# Designing a minibinder against a bacterial repeat domain-containing protein

The target comes from an unclassified member of the Flavobacteriaceae, and the sequence shown may be one domain of this repeat domain-containing protein.

Target: MNVFKSILVVSLIFISCSKNSMENEIQENVLSVEELIEQFPWHYSKYYEHDLYINSTNGGNISVSIQNRVINESELGQGNQVLQNARLLDYHGKFVGSYNTGTLITITAAAKQGFNFVGWTGLKCYKYCATPFASDESSITLILDSRLLLTANFDKIP

Starting binder, 86 residues: MSSEEKLEKFFELEEKFREKMKELVEEFREREGIEDEEELLREFERGMEEILDEFLEDVRKYFPNANEESMDKYREYLRDKYVAQL

The site centers on target residues Glu34 to His50, where Ile37, Pro41 and the aromatic Phe40, Trp42, Tyr44, Tyr47 and Tyr48 offer a largely hydrophobic surface. The binder covers it with helix 1, helix 3 and the loop preceding helix 3, and also reaches target Asn85 and Lys127.

All structures here are models, and each effect on binding is a computed judgment of the interface, not a measurement. Each candidate is made from the incumbent, the best design so far, and compared with it.

## 1. Leu7Tyr/Glu14Ile/Glu15Trp/Glu76Ser

Binder Leu7 rests against target Ile37, Pro41 and Tyr44. Binder Glu14 and Glu15 hydrogen-bond to target Ser45 and Tyr47, respectively, while Glu76 touches target Lys127.

The set is predicted to weaken binding greatly, and the binder cannot be placed reliably. Crowding at position 7 or the loss of hydrogen bonds could be responsible.

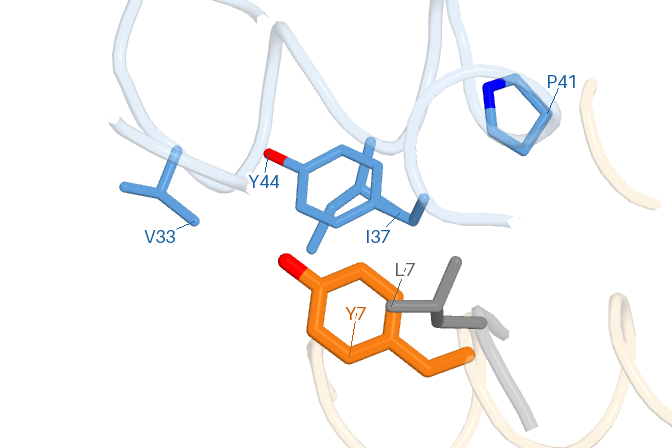
Leu7Tyr, overlaid on the incumbent's pose, with the old side chain gray, the new one orange, and target Val33, Ile37, Pro41 and Tyr44 blue. Each close-up shows one of several predicted models, with close polar atoms joined by dashes; the text counts only contacts that most of the models share.

## 2. Lys6Trp/Glu14Leu/Pro64Gln/Tyr74His

Binder Lys6 forms a salt bridge with target Glu38, which Pro64 grazes. Glu14 bonds to target Ser45, and Tyr74 lies against target Trp42 and Tyr48.

The calculation strongly disfavors this candidate. No dependable pose emerges, perhaps because polar anchors and aromatic packing are disturbed together.

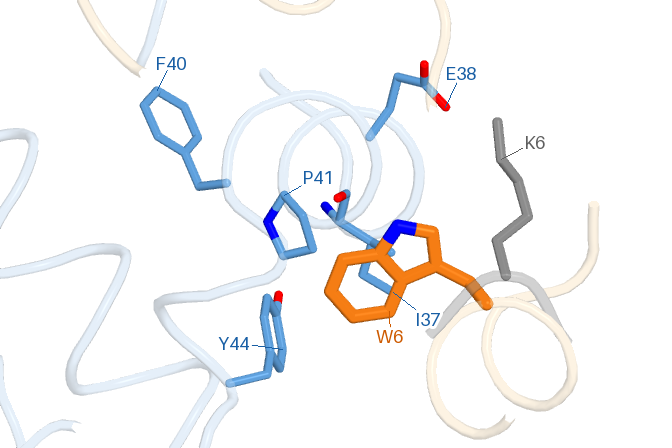
Lys6Trp, overlaid on the incumbent's pose, near target Ile37, Glu38 and Pro41.

## 3. Leu7Met/Glu15Leu/Arg18Val/Glu76Arg

Binder Leu7 occupies the hydrophobic patch around target Pro41, Glu15 and Arg18 meet target Tyr47, and Glu76 meets target Lys127.

These substitutions are expected to hurt. Met7, Leu15 and Val18 keep their packing partners, but the hydrogen bonds from binder positions 15 and 77 to target Tyr47 disappear. Arg76 finds no lasting contact, possibly repelled by target Lys127.

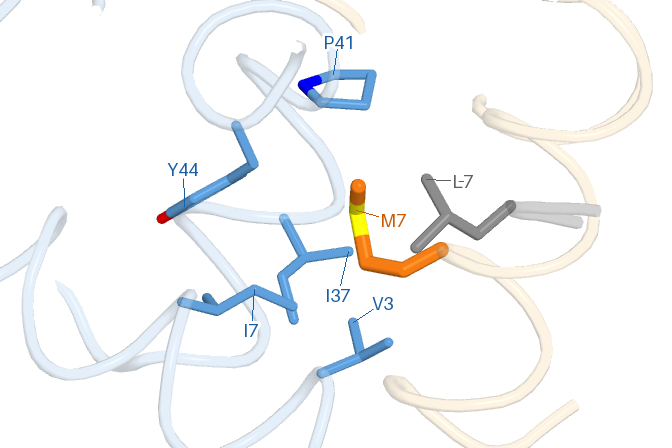
Leu7Met beside target Ile37, Pro41 and Tyr44.

## 4. Phe10Tyr/Met71Val

Binder Phe10 and Met71 both lean on target Trp42, with Phe10 also covering target Pro41.

Predicted binding is essentially unchanged, so the starting design remains the incumbent. Both replacements keep their partners, while binder Val59 gains target Trp42 and binder Lys73 gains target Tyr126. Modest changes here appear tolerable.

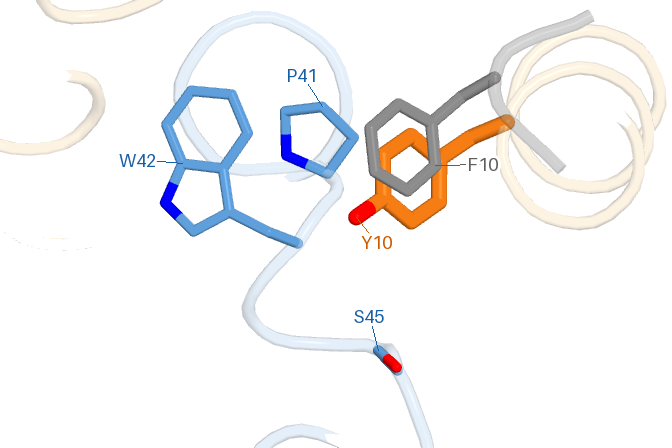
Phe10Tyr beside target Pro41, Trp42 and Ser45.

## 5. Arg18Lys/Asn65Tyr/Met71Trp/Tyr74Pro

Binder Arg18 contacts target Tyr47, Asn65 makes a backbone hydrogen bond to target Glu38, and Met71 and Tyr74 both touch target Trp42.

This candidate is far inferior by the score and has no trustworthy placement. Proline may disrupt helix 3, and tryptophan may be too bulky at position 71.

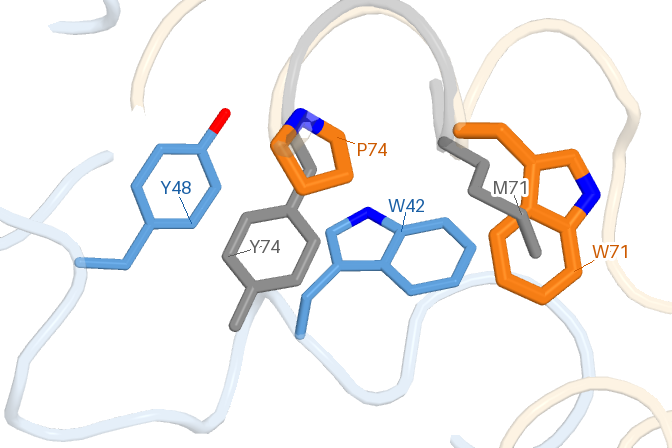
Tyr74Pro and Met71Trp, overlaid on the incumbent's pose, near target Trp42 and Tyr48.

## 6. Glu14Ile/Glu15Gln/Ala66Pro/Asp80Ser

Binder Glu14, Glu15 and Asp80 hydrogen-bond to target Ser45, Tyr47 and Asn85, respectively. Ala66 sits against target Trp42.

Much weaker binding is predicted, and the pose is uncertain. Removing the carboxylates plausibly costs polar contacts, although proline could also distort the loop.

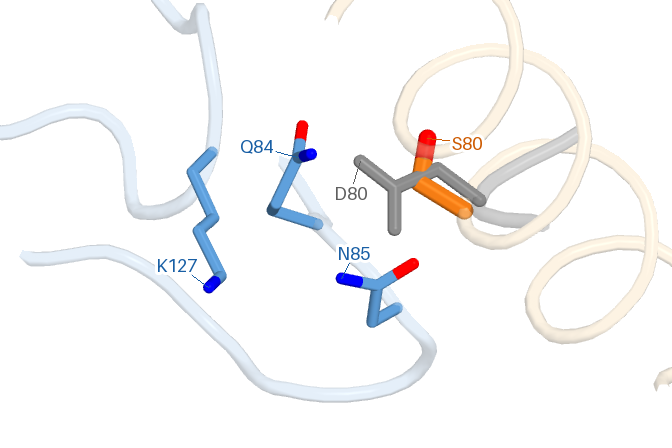
Asp80Ser, overlaid on the incumbent's pose, near target Gln84, Asn85 and Lys127.

## 7. Glu14Lys/Val83Arg

Binder Glu14 engages target Ser45 and Tyr47, whereas Val83 only brushes target Asn85.

The pair is disfavored by the calculation. The binder shifts, with Lys14 and Arg18 forming salt bridges to target Glu49 and Arg83 finding no stable partner. Binder Glu15 and Arg18 leave target Tyr47, suggesting that the new charge pairs do not repay that loss.

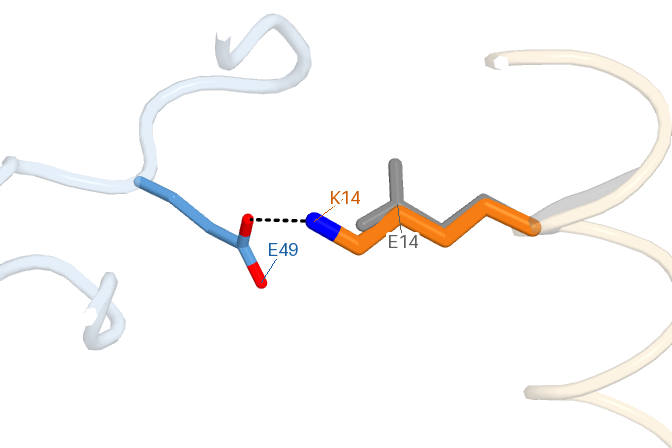
Glu14Lys and target Glu49, with the old binder overlaid on the new pose.

## 8. Arg18Lys/Lys73Ala

Binder Arg18 lies on target Tyr47, and Lys73 just reaches target Tyr48.

The change is predicted to weaken binding. Lys18 retains target Tyr47 and Ala73 meets target Tyr126, but binder Tyr77 loses target His50. These small differences do not clearly explain the result.

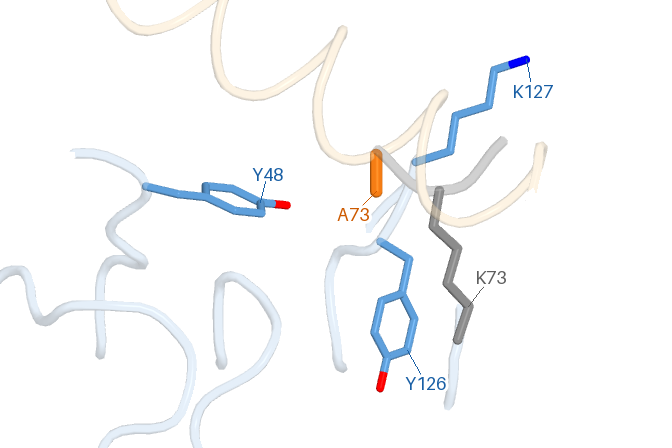
Lys73Ala among target Tyr48, Tyr126 and Lys127.

## 9. Glu14Pro/Phe63Met

Binder Glu14 bonds to target Ser45, while Phe63 in the loop covers target Ile37, Glu38 and Pro41.

This pair is expected to hurt badly, and no reliable complex results. Proline cannot make glutamate's hydrogen bond and probably strains helix 1; losing the loop's aromatic ring may add to the cost.

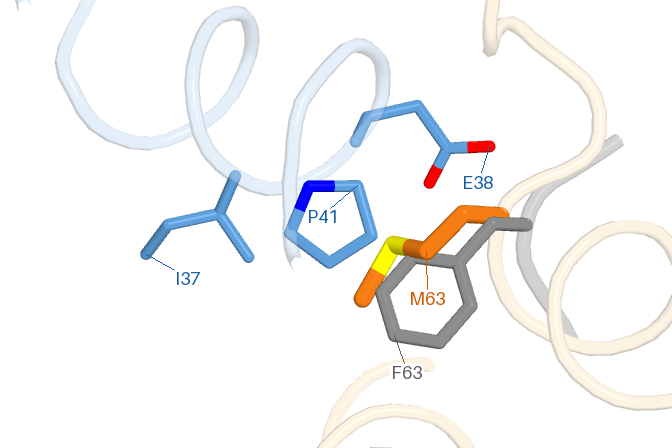
Phe63Met, overlaid on the incumbent's pose, near target Ile37, Glu38 and Pro41.

## 10. Glu14Thr/Tyr62His

Binder Glu14 spans target Ser45 and Tyr47, and Tyr62 in helix 2 skims target Glu38.

By the score, the candidate is greatly inferior. Thr14 scarcely reaches target Tyr47 and misses target Ser45, while His62 makes no persistent contact. Binder Ser3, Leu7 and Phe11 also lose packing, so Glu14 may help seat helix 1.

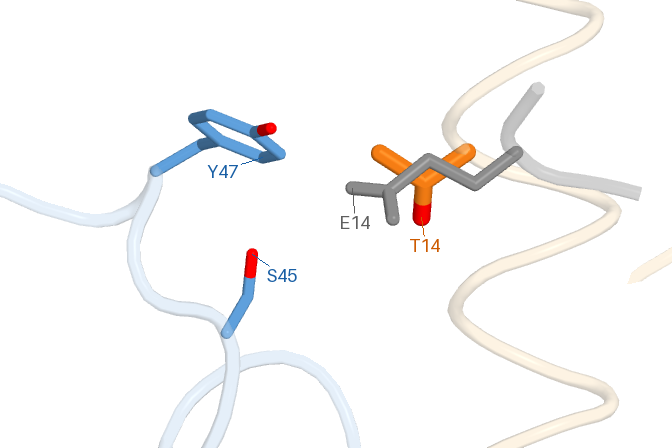
Glu14Thr beside target Ser45 and Tyr47.

## 11. Leu7Ile/Tyr77Leu

Binder Leu7 contacts target Ile37, Pro41 and Tyr44. Binder Tyr77 lies against target Tyr48 and His50 and hydrogen-bonds to the backbone of target Tyr47 and Glu49.

Predicted binding falls sharply. Both replacements keep their packing partners, but Leu77 lacks the hydrogen bonds, and binder Ser3 and Glu15 lose contacts too. The missing hydroxyl is a likely cause, though not an isolated one.

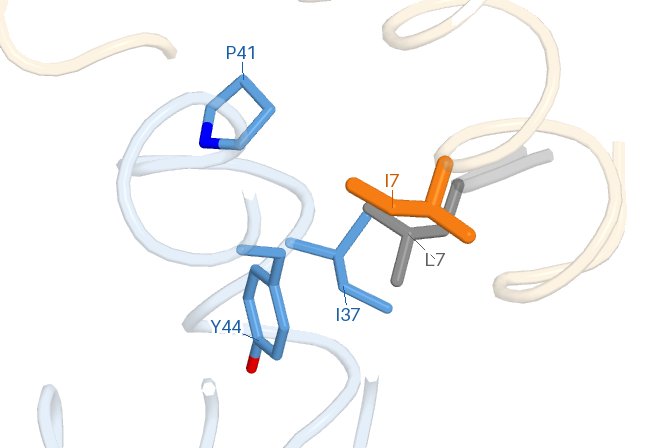
Leu7Ile against target Ile37, Pro41 and Tyr44.

## 12. Asn65Lys/Asn67Tyr/Met71Glu/Glu76Asp

Binder Asn65 and Asn67 make backbone hydrogen bonds with target Glu38 and Gln39. Met71 touches target Trp42, and Glu76 touches target Lys127.

The combination is heavily disfavored by the calculation. In a shifted pose, Lys65 pairs with target Glu38, but the other replacements have no stable contacts. Placing a charge beside the hydrophobic target Trp42 may be costly, as may disturbing the loop.

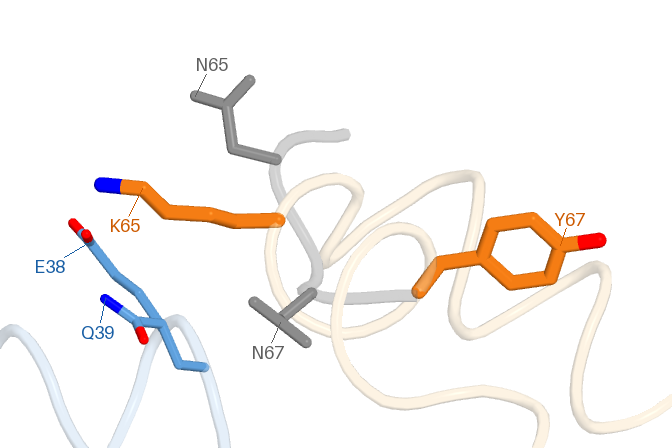
Asn65Lys and Asn67Tyr near target Glu38 and Gln39, with the old binder overlaid on the new pose.

## 13. Ser3Asn/Phe10Tyr/Val59His/Asn65Ser

Binder Ser3 meets target Glu34, and Asn65 bonds to target Glu38. Phe10 covers target Pro41 and Trp42, which binder Val59 lightly touches.

These changes are expected to hurt considerably. All the new residues contact the target, yet binder position 65 loses its hydrogen bond, Leu7 leaves target Pro41, and Glu15 leaves target Tyr47. The larger, more polar His59, now against target Pro41 and Trp42, may unsettle helix 1.

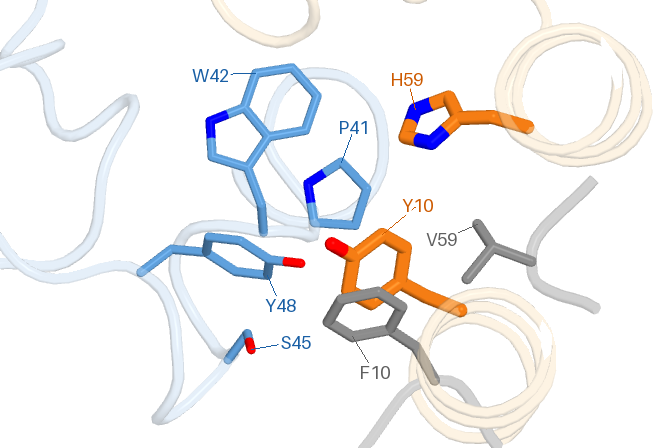
Phe10Tyr and Val59His near target Pro41, Trp42, Ser45 and Tyr48.

## 14. Arg18Tyr/Glu76Asp

Binder Arg18 rests on target Tyr47, and Glu76 on target Lys127.

The pair is predicted to strengthen binding, and both substitutions enter the new incumbent. Tyr18 lies against target Tyr47, while Asp76 grazes target Tyr126 and Lys127. Binder Asp80 gains a salt bridge to target Arg147 and Val83 reaches target Tyr128, although Tyr77 loses its bond to target Glu49. Aromatic packing or a better-seated helix 3 could explain the gain; neither substitution is tested alone.

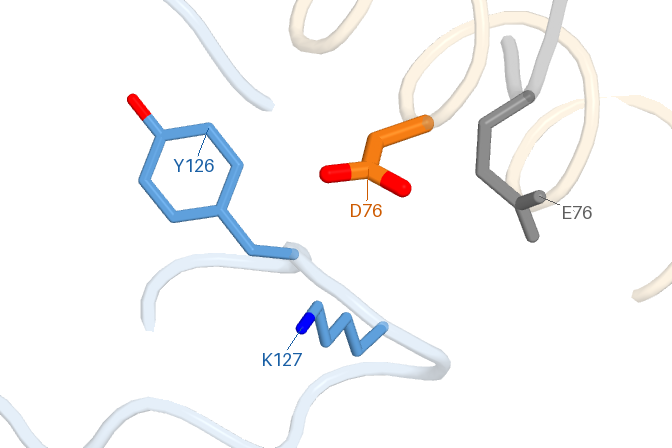
Glu76Asp beside target Tyr126 and Lys127.

## 15. Asn65Lys/Met71Ala/Arg79Phe/Val83Tyr

Binder Asn65 bonds to target Glu38, and Met71 touches target Trp42. Val83 rests on target Tyr128, which binder Arg79 hardly reaches.

The calculation favors this candidate, which becomes the incumbent. Phe79 lies against target Lys127 and Tyr128. Tyr83 contacts target Gln84, Asn85 and Tyr128, sharing a backbone hydrogen bond with Asn85. Ala71 keeps target Trp42, while Lys65 makes only glancing contact.

Helix 2 also joins in: binder Glu37 and Glu49 form salt bridges with target Arg87 and Lys127, and binder Leu41 meets target Asn85. The broader interface probably explains the gain, with credit belonging to the set.

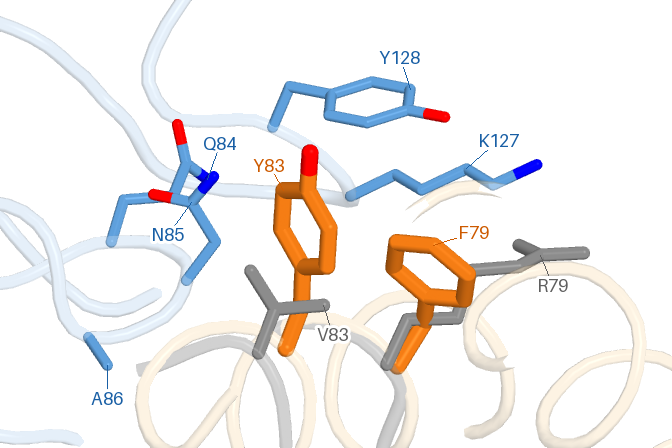
Val83Tyr and Arg79Phe among target Gln84, Asn85, Ala86, Lys127 and Tyr128.

## 16. Glu15Ile/Arg29Tyr

Binder Glu15 hydrogen-bonds to target Tyr47, and Arg29 brushes target Ala86.

The candidate is about level by the score, so the incumbent stays. Neither new residue holds a contact, and the salt bridge from binder Glu37 to target Arg87 is among the interactions lost. These contacts may be dispensable in this design.

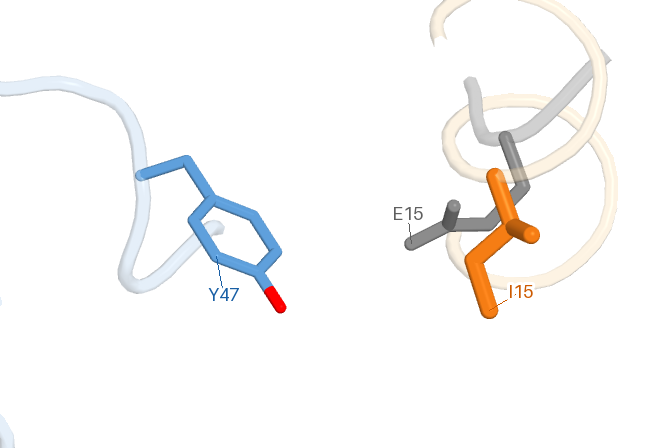
Glu15Ile beside target Tyr47.

## What this target wants from a binder

The best design is candidate 15, carrying Arg18Tyr/Asn65Lys/Met71Ala/Glu76Asp/Arg79Phe/Val83Tyr. It is far superior to the start by the score, and its interface is modelled with confidence.

Final binder: MSSEEKLEKFFELEEKFYEKMKELVEEFREREGIEDEEELLREFERGMEEILDEFLEDVRKYFPKANEESADKYRDYLFDKYYAQL

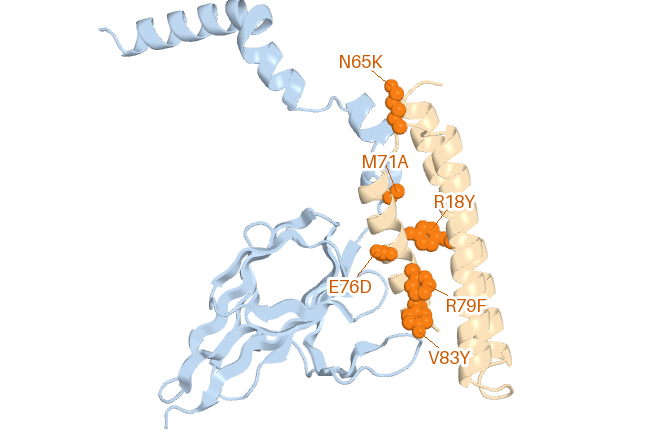
The final complex, with the target pale blue, the binder pale orange and the substituted side chains as orange spheres.

The predictions favor hydrophobic side chains at binder Leu7, Phe10, Phe11, Phe63 and Tyr74, covering target Ile37, Pro41, Trp42, Tyr44 and Tyr48. They also favor keeping the hydrogen bonds of binder Glu14 and Tyr77. Every candidate replacing either is disfavored, though always alongside other substitutions.

Around that core, the favored design places aromatics at binder position 18, facing target Tyr47, and at 79 and 83, facing target Tyr128. Its acidic residues at 37, 49 and 80 pair with target Arg87, Lys127 and Arg147. Binder position 71 appears to accept smaller nonpolar side chains.

The predictions argue against prolines in the contact helices, against added bulk or charge at binder position 71, and against gaining salt bridges at the expense of the established packing.